A proline projecting from the edge of a target strand lay beneath three side chains of the starting antibody, a methionine, a tyrosine and another proline. It belonged to the histone acetyltransferase Rv0428c-like SH3 domain-containing protein of Actinomycetes, of which the sequence studied may be a single domain.

Target sequence: MGNAGWATWPVGSRVVVRYRIPGGVTDALGVVLRVDASGVEIATKRGPVAVPGELITHAKLVPPAPVRRPRHPDPTEPGGPA

The binder was an antibody Fv, comprising heavy-chain (HC) and light-chain (LC) variable domains.

Starting design: VH: QVQLQESGPGLVKPSETLSLTCTVSGFSISKYMWHWVRQAPGKGLEWLGVIYGSGPTSYNTPFTSRLTISVDTSKNQFSLKLSSVTAADTAVYYCARSQFGALDHWGQGTLVTVSS VL: EIVLTQSPDFQSVTPKEKVTITCRASQSVSKTLHWYQQKPDQSPKLLIKHASTLESGIPSRFSGSGSGTDFTLTINSLEAEDAATYYCQQYIGELLTFGQGTKLEIK

The predicted pose of the binder on its target:
């Protein structure tokens, strides 16, 4: 726990961070706003969040969000959602 | 040297919209989380909400229907609009910056009185 | 919502004495607990961040400790200019909360 390399993430990285909250865990998915040894701040679709480093249970870089036109099939996946 | 300064009308009539601006000097507004906090006379601190740069916001639950926080990056300012005010909204309003959850810079505060 | 409860609400203290103020969180906040000083007619000022890290420019007579739900702000040798109201604060996720405040006065 806490041994992922998140403390060195560049600002602007797209990430997912799982962290402890009262009653369980939750994920913050979005763009790194600020990071150091004490934690990470992330811009999520629901708002900015501050995640204390010692509450992080899992953290990784993620690919950019998919960009789809409405109802346009993806050649590399079965037709469907987008 | 970072400075935050609140500005706006000190008197607002009931049912109208309270509007304040925080002017930031010393570094770019687009790189931090910016908060509004208020304090009614003789009372404690009450967090209103936060914005990052020109992007996402988060508001304290009692204010979600009345509060708008926005940023003007060209002026290095962020603003508060609180609609449908009552006497209960009379308070000193502070703008503040946070890093990693700590509010490390505060404006001087401005008193807004809601009165006929 | 995480509720922060400070104790005491008010304390009248003698200069040079040690003062202890507590903050209890309704749920664990790990070390994400911060302390502020607000002197009369002034804005709040950050004293201690992340439970125990002294903010730059704050006198060393201030210290903080704790983790989880129980936190303490200590002033080791009170000075007259320390007469103020003190607040604890947390910010996990989307909601930020303050304790109700502890007012210190000089005897």
């Amino acid at each position: 726990m806490g041994n992922a390399g998140w403390a060195t993430w560049p600002v602007g990285s797209r990430v997912v961070v799982r962290y402890r909250i009262p009653g369980g865990v939750t994920d913050a998915l979005g763009v790194v706003l600020r990071v150091d040894a004490s934690g990470v701040e992330i811009a999520t679709k629901r708002g900015p969040v501050a995640v204390p480093g010692e509450l992080i249970t899992h953290a990784k870089l993620v690919p950019p969000a998919p960009v789809r036109r409405p109802r346009h099939p993806d050649p590399t996946e079965p037709g469907g959602p987008a | 040297q970072v400075q935050l300064q609140e500005s706006g009308p000190g008197l607002v009539k009931p049912s109208e919209t309270l509007s304040l601006t925080c002017t930031v000097s010393g570094f770019s507004i687009s790189k931090y989380m910016w908060h509004w906090v208020r304090q009614a006379p003789g009372k404690g601190l009450e967090w209103l909400g936060v914005i990052y740069g020109s992007g996402p916001t988060s508001y304290n639950t009692p204010f979600t229907s009345r509060l708008t926080i926005s940023v003007d990056t060209s002026k290095n300012q962020f603003s508060l609009k609180l609609s449908s005010v009552t006497a209960a909204d009379t308070a000193v309003y502070y703008c503040a910056r946070s890093q990693f959850g700590a509010l490390d810079h505060w404006g001087q505060g401005t008193l807004v009185t809601v009165s006929s | 919502e995480i509720v922060l409860t400070q104790s005491p609400d008010f304390q009248s203290v003698t200069p040079k004495e040690k003062v202890t103020i507590t903050c209890r969180a309704s749920q664990s906040v790990s070390k994400t607990l911060h302390w502020y000083q607000q002197k009369p007619d002034q804005s709040p000022k950050l004293l201690i961040k992340h439970a125990s890290t002294l903010e730059s420019g704050i006198p060393s007579r201030f210290s903080g400790s704790g983790s989880g739900t129980d936190f303490t702000l200590t002033i080791n040798s009170l000075e007259a200019e320390d007469a103020a109201t003190y607040y604890c604060q947390q910010y996990i996720g989307e909601l930020l909360t303050f304790g109700q405040g502890t007012k210190l006065e000089i005897k």

Every structure and binding outcome described here was computed rather than measured. Residues are numbered sequentially along each chain.

That proline, target Pro48, met HC Met33, Tyr52 and Pro56, while HC Phe100 lay across the target between Arg34 and Glu41. The LC reached target Pro22, Arg46, Ala50, Pro52, Glu54 and Leu55. Each trial altered the working design, meaning the best obtained up to that point.

## Trial 1: HC Tyr52

Benchmarked against the starting design, the variant with leucine in place of HC Tyr52 ranked lower for predicted binding. Tyrosine had rested on target Leu33 and Pro48. The variant could not be positioned reliably, so its contacts offered no explanation, and tyrosine stayed.

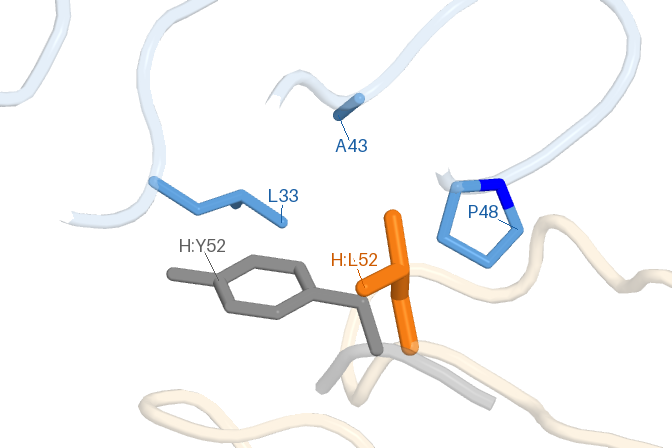
Leucine (new, orange) in place of HC Tyr52 (old, gray), with target Leu33, Ala43 and Pro48 in blue. In every panel, a dashed line is a polar contact in that particular model; the text goes by what most predictions agree on, which may be fewer bonds.

## Trial 2: HC Pro56

With methionine in place of HC Pro56, the modelled binder looked neither better nor worse than the working design. This CDR-H2 position still met target Ala43 and Gly47 but no longer Pro48, a contact that was apparently dispensable. Proline was retained.

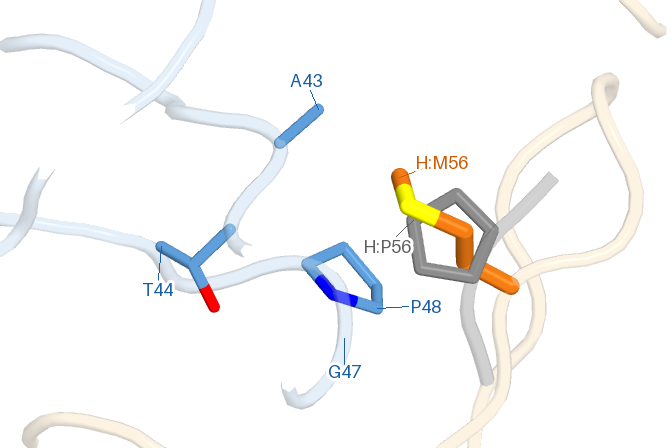
Methionine in place of HC Pro56, near target Ala43, Gly47 and Pro48.

## Trial 3: HC Gln99

The model suggested that leucine in place of HC Gln99 left affinity where it was. Both side chains leaned on target Arg34 from CDR-H3, implying that a polar amide was not essential there. Glutamine was kept.

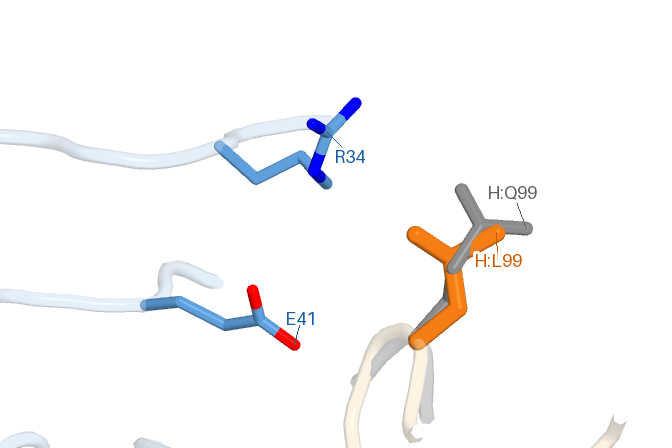
Leucine in place of HC Gln99, near target Arg34 and Glu41.

## Trial 4: HC Pro56

With tyrosine in place of HC Pro56, binding was predicted to be poorer. The ring maintained contact with target Gly47 and Pro48 but exchanged Ala43 for Thr44. An aromatic group may have been too bulky for this turn of the target, and the replacement was discarded.

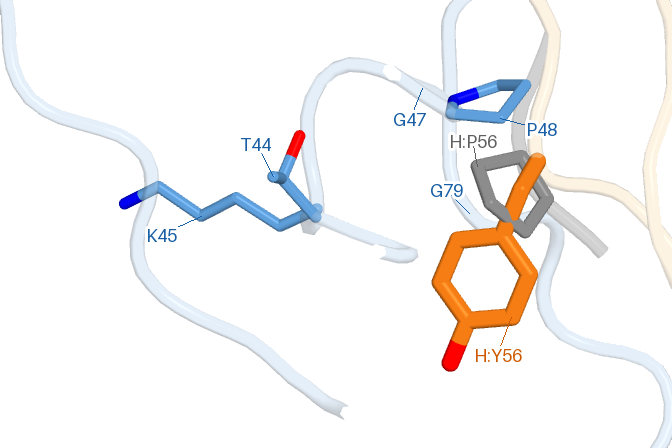
Tyrosine in place of HC Pro56, near target Thr44, Gly47 and Pro48, with the old binder superimposed on the new pose.

## Trial 5: HC Tyr52

For isoleucine in place of HC Tyr52, binding was expected to be stronger than the working design's. Isoleucine preserved the contacts with target Leu33 and Pro48 and added Ala43, although HC Pro56 lost its packing against Ala43 and Pro48, as did HC Phe100 against target Glu41. A compact, β-branched side chain plausibly fitted this hydrophobic patch better than a ring. The replacement was carried forward.

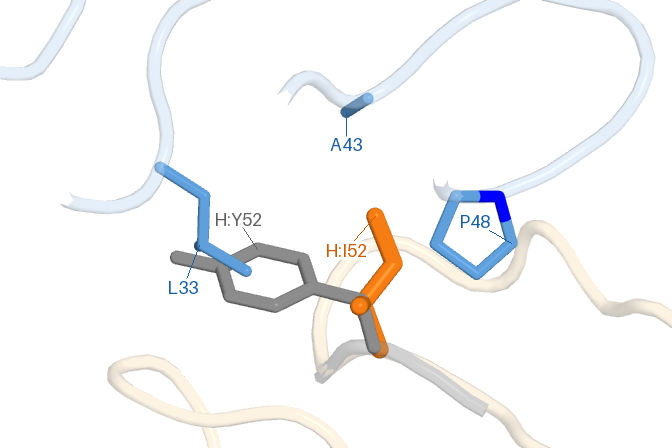
Isoleucine in place of HC Tyr52, near target Leu33, Ala43 and Pro48.

## Trial 6: LC Ser30

Against the working design, phenylalanine in place of LC Ser30 ranked lower for computed binding. This CDR-L1 position still touched target Leu55 but lost its hydrogen bond to Glu54, while HC Phe100 gained packing against target Val40 and Glu41. A large nonpolar ring may have sat poorly beside the acidic Glu54. Serine remained.

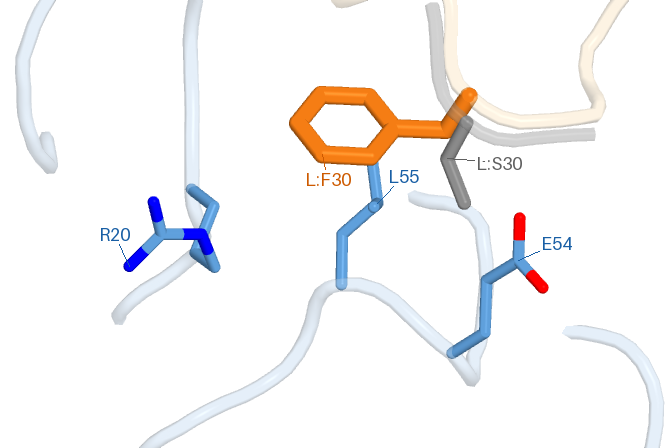
Phenylalanine in place of LC Ser30, near target Arg20, Glu54 and Leu55.

## Trial 7: HC Ile52

The variant with valine in place of HC Ile52 looked, in prediction, about as good a binder as the working design. Valine reached target Leu33 and Pro48 but not Ala43, and LC Lys31 lost its packing against target Glu54. The shared β-branched shape therefore seemed more important than reaching Ala43. Isoleucine stayed.

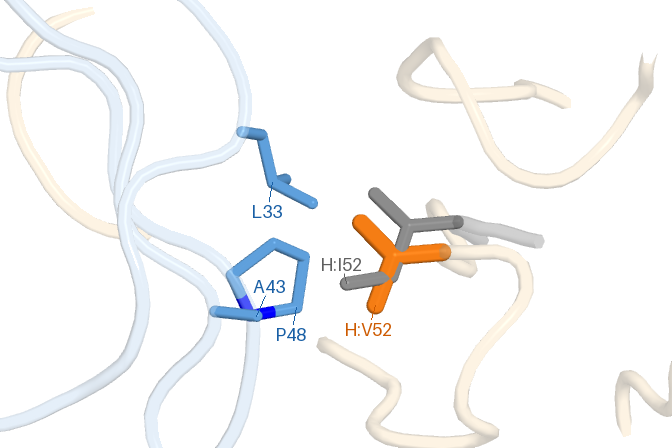
Valine in place of HC Ile52, near target Leu33, Ala43 and Pro48.

## Trial 8: LC Gly93

The model indicated that isoleucine in place of LC Gly93 left affinity lower than before. Glycine had joined CDR-L3 to target Ala50 through a hydrogen bond between backbones. Isoleucine instead met target Ile21 and Pro22, and LC Tyr91 also lost contact with Ala50. The added side chain probably hindered the loop's close approach, and glycine was kept.

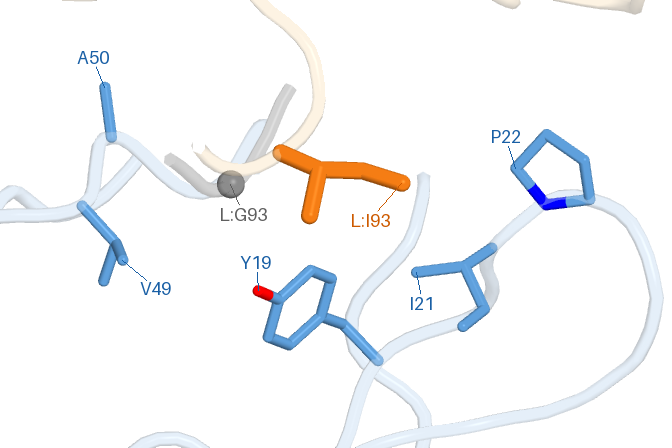
Isoleucine in place of LC Gly93, near target Ile21, Pro22 and Ala50.

## Trial 9: LC Gln27

With serine in place of LC Gln27, binding was predicted to be better. Both residues lay against target Pro22 from CDR-L1, and LC Lys31 lost its packing against target Glu54, so the contacts did not explain the gain. Serine entered the working design.

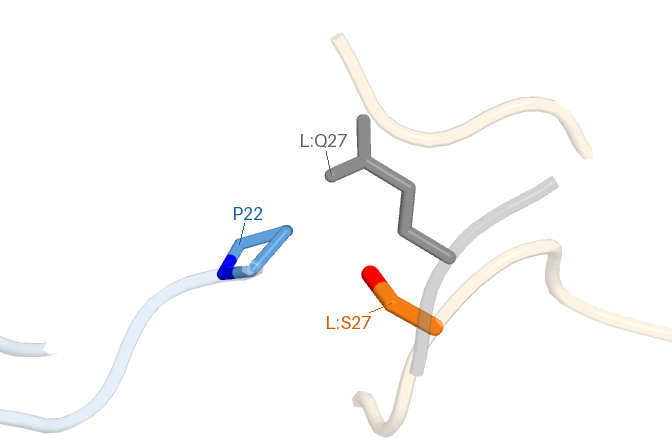
Serine in place of LC Gln27, beside target Pro22.

## Trial 10: HC Ile52

For tyrosine in place of HC Ile52, a reversion, expected binding was weaker than the working design's. Tyrosine met target Leu33 and Pro48 but not Ala43. HC Pro56 regained Pro48 and LC Glu94 formed a salt bridge with target Arg46, but these apparently could not offset the ring's poorer fit. Isoleucine was retained.

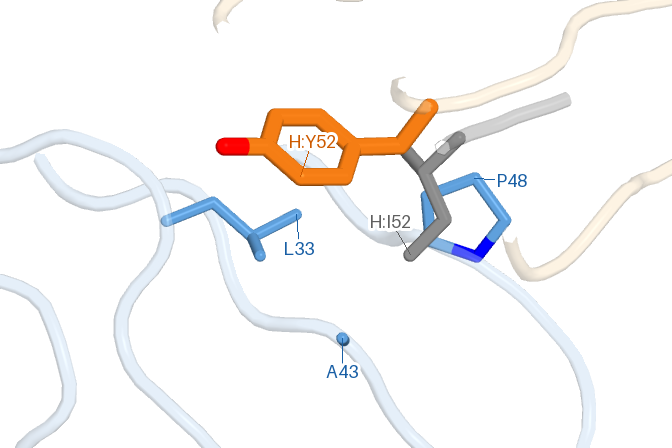
Tyrosine in place of HC Ile52, near target Leu33, Ala43 and Pro48.

## Trial 11: HC Met33

Benchmarked against the working design, asparagine in place of HC Met33 ranked far lower for predicted binding. Methionine had spanned target Glu41 and Pro48 from CDR-H1. A short polar residue might not supply that packing, although the variant yielded no dependable structure with which to check this. Methionine stayed.

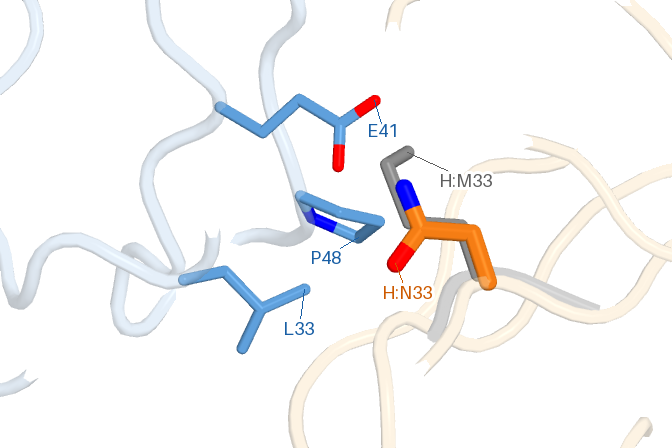
Asparagine in place of HC Met33, superimposed on the earlier design's pose, near target Leu33, Glu41 and Pro48.

## Trial 12: HC Pro56 and LC Ile92

With isoleucine in place of HC Pro56 and leucine in place of LC Ile92, the modelled binder looked better than the working design. Each position kept its target partners, Gly47 for the former and Tyr19, Pro52 and Leu55 for the latter. Elsewhere, HC Phe100 gained packing against target Glu41, as did LC Ser30 and Lys31 against target Glu54, perhaps reflecting a closer overall fit. Both replacements were adopted, though neither could be credited alone.

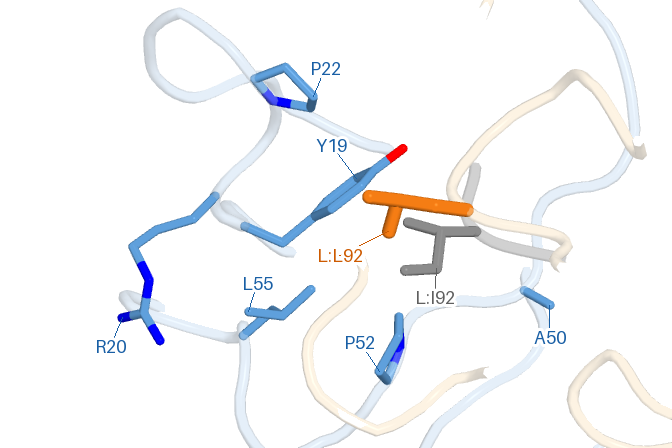
Leucine in place of LC Ile92, near target Tyr19, Pro52 and Leu55.

## Trial 13: HC Ile56

The model suggested that phenylalanine in place of HC Ile56 left affinity far lower than before. Contact shifted from target Gly47 to Thr44 and Lys45, and LC Ser30 lost packing against target Glu54, although LC Glu94 paired with target Arg46. As with tyrosine, an aromatic ring seemed ill suited to this turn, and isoleucine remained.

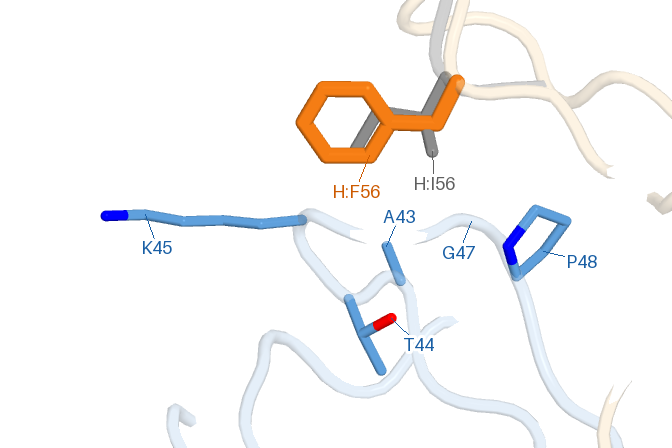
Phenylalanine in place of HC Ile56, near target Thr44, Lys45 and Gly47.

## Trial 14: LC Ser27

With glutamine restored in place of LC Ser27, binding was predicted to be comparable. Contact with target Pro22 persisted and the salt bridge to Arg46 appeared, while HC Gln99 and LC Ser30 lost packing against target Arg34 and Glu54, respectively. Serine was kept, although its earlier advantage seemed to depend on the surrounding design.

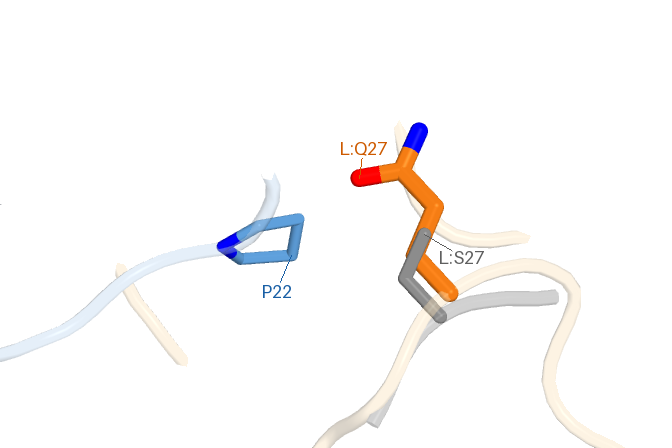
Glutamine in place of LC Ser27, beside target Pro22.

## Trial 15: HC Ile52

For tyrosine in place of HC Ile52, now alongside HC Ile56, binding was expected to be far weaker than the working design's. Tyrosine again touched target Leu33 and Pro48 without Ala43, while HC Ile56 reached Pro48 and the salt bridge to target Arg46 formed. The apparent preference for a compact residue thus held in the new background, and isoleucine stayed.

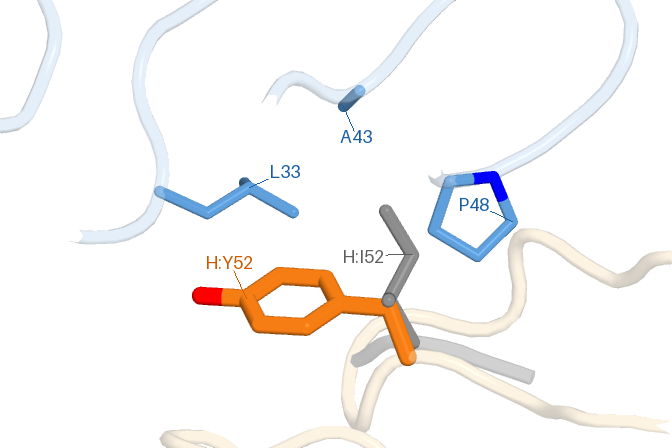
Tyrosine in place of HC Ile52, near target Leu33, Ala43 and Pro48.

## Trial 16: LC Ser30

Compared with the working design, glycine in place of LC Ser30 ranked higher for predicted binding. Serine had contacted target Glu54 and Leu55 and hydrogen-bonded to the former, whereas glycine only grazed them. LC Glu94 gained its salt bridge to target Arg46, and HC Lys31 lost a backbone hydrogen bond to target Arg34. Since that bridge had also accompanied poorer variants, reduced bulk or greater backbone freedom seemed the likelier cause. Glycine was carried forward.

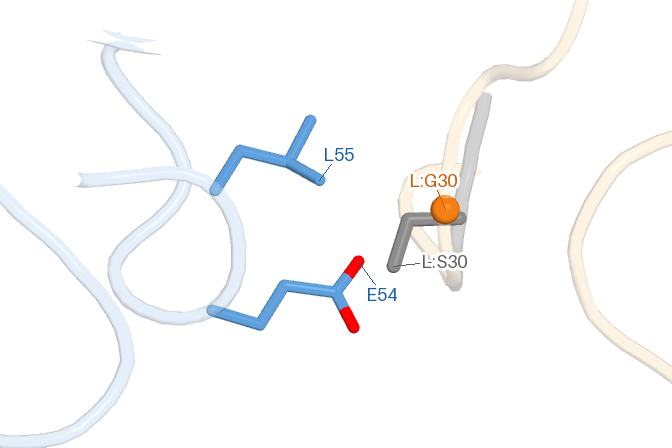
Glycine in place of LC Ser30, near target Glu54 and Leu55.

## Trial 17: HC Tyr32 and LC Gly93

With arginine in place of both HC Tyr32 and LC Gly93, the modelled binder looked far worse than the working design. HC Arg32 lay against target Arg34, as tyrosine had, but brought like charges together. Where glycine had only brushed target Tyr19 and Val49, LC Arg93 pressed against Tyr19 and Ile21 and approached Arg46. Repulsion at either site may have outweighed a new hydrogen bond from LC Tyr91 to the backbone of target Pro48. The two effects could not be separated, and neither replacement was kept.

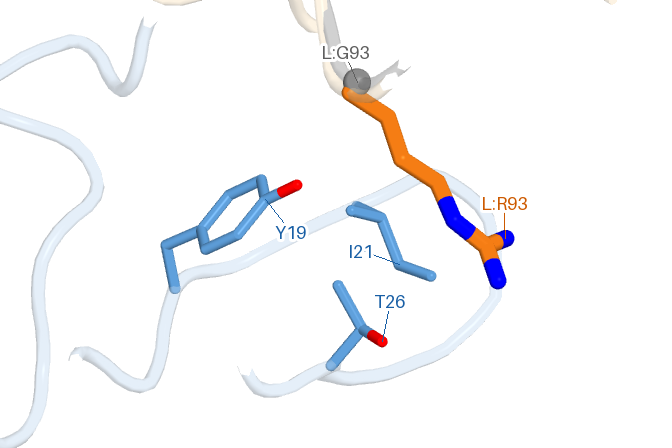
Arginine in place of LC Gly93, near target Tyr19, Ile21 and Thr26.

## The final design and the target's preferences

The best design came from trial 16 and ranked far above the start for predicted binding. Its new residues were HC Ile52 and Ile56 and LC Ser27, Gly30 and Leu92, and its interface was modelled with confidence.

Final design: VH: QVQLQESGPGLVKPSETLSLTCTVSGFSISKYMWHWVRQAPGKGLEWLGVIIGSGITSYNTPFTSRLTISVDTSKNQFSLKLSSVTAADTAVYYCARSQFGALDHWGQGTLVTVSS VL: EIVLTQSPDFQSVTPKEKVTITCRASSSVGKTLHWYQQKPDQSPKLLIKHASTLESGIPSRFSGSGSGTDFTLTINSLEAEDAATYYCQQYLGELLTFGQGTKLEIK

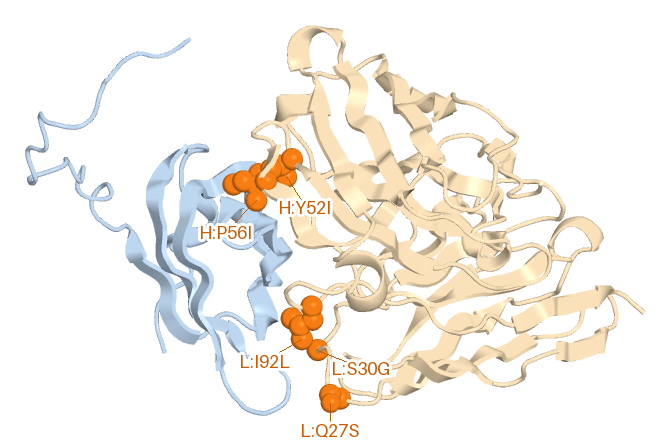
The final complex, with the target pale blue, the binder pale orange and side chains that differ from the start as orange spheres.

Around target Leu33 and Pro48, the predictions favored hydrophobic residues of particular shape: isoleucine or valine at HC 52, methionine at HC 33 and a nonaromatic side chain at HC 56. HC Phe100, never varied, covered the neighboring strands, while HC Tyr32 and the tolerant HC 99 met target Arg34. On the LC, the favored arrangement placed an aliphatic residue at 92 against target Tyr19, Ile21, Pro52 and Leu55, with glycines at LC 30 and 93. LC Lys31 and Glu94, also untested, supplied polar contacts to target Glu54 and Arg46.

The predictions disfavored aromatic rings at HC 52, HC 56 and LC 30, leucine at HC 52, asparagine at HC 33 and bulk at LC 93. Less certainly, they also argued against positive charge beside the target's arginines.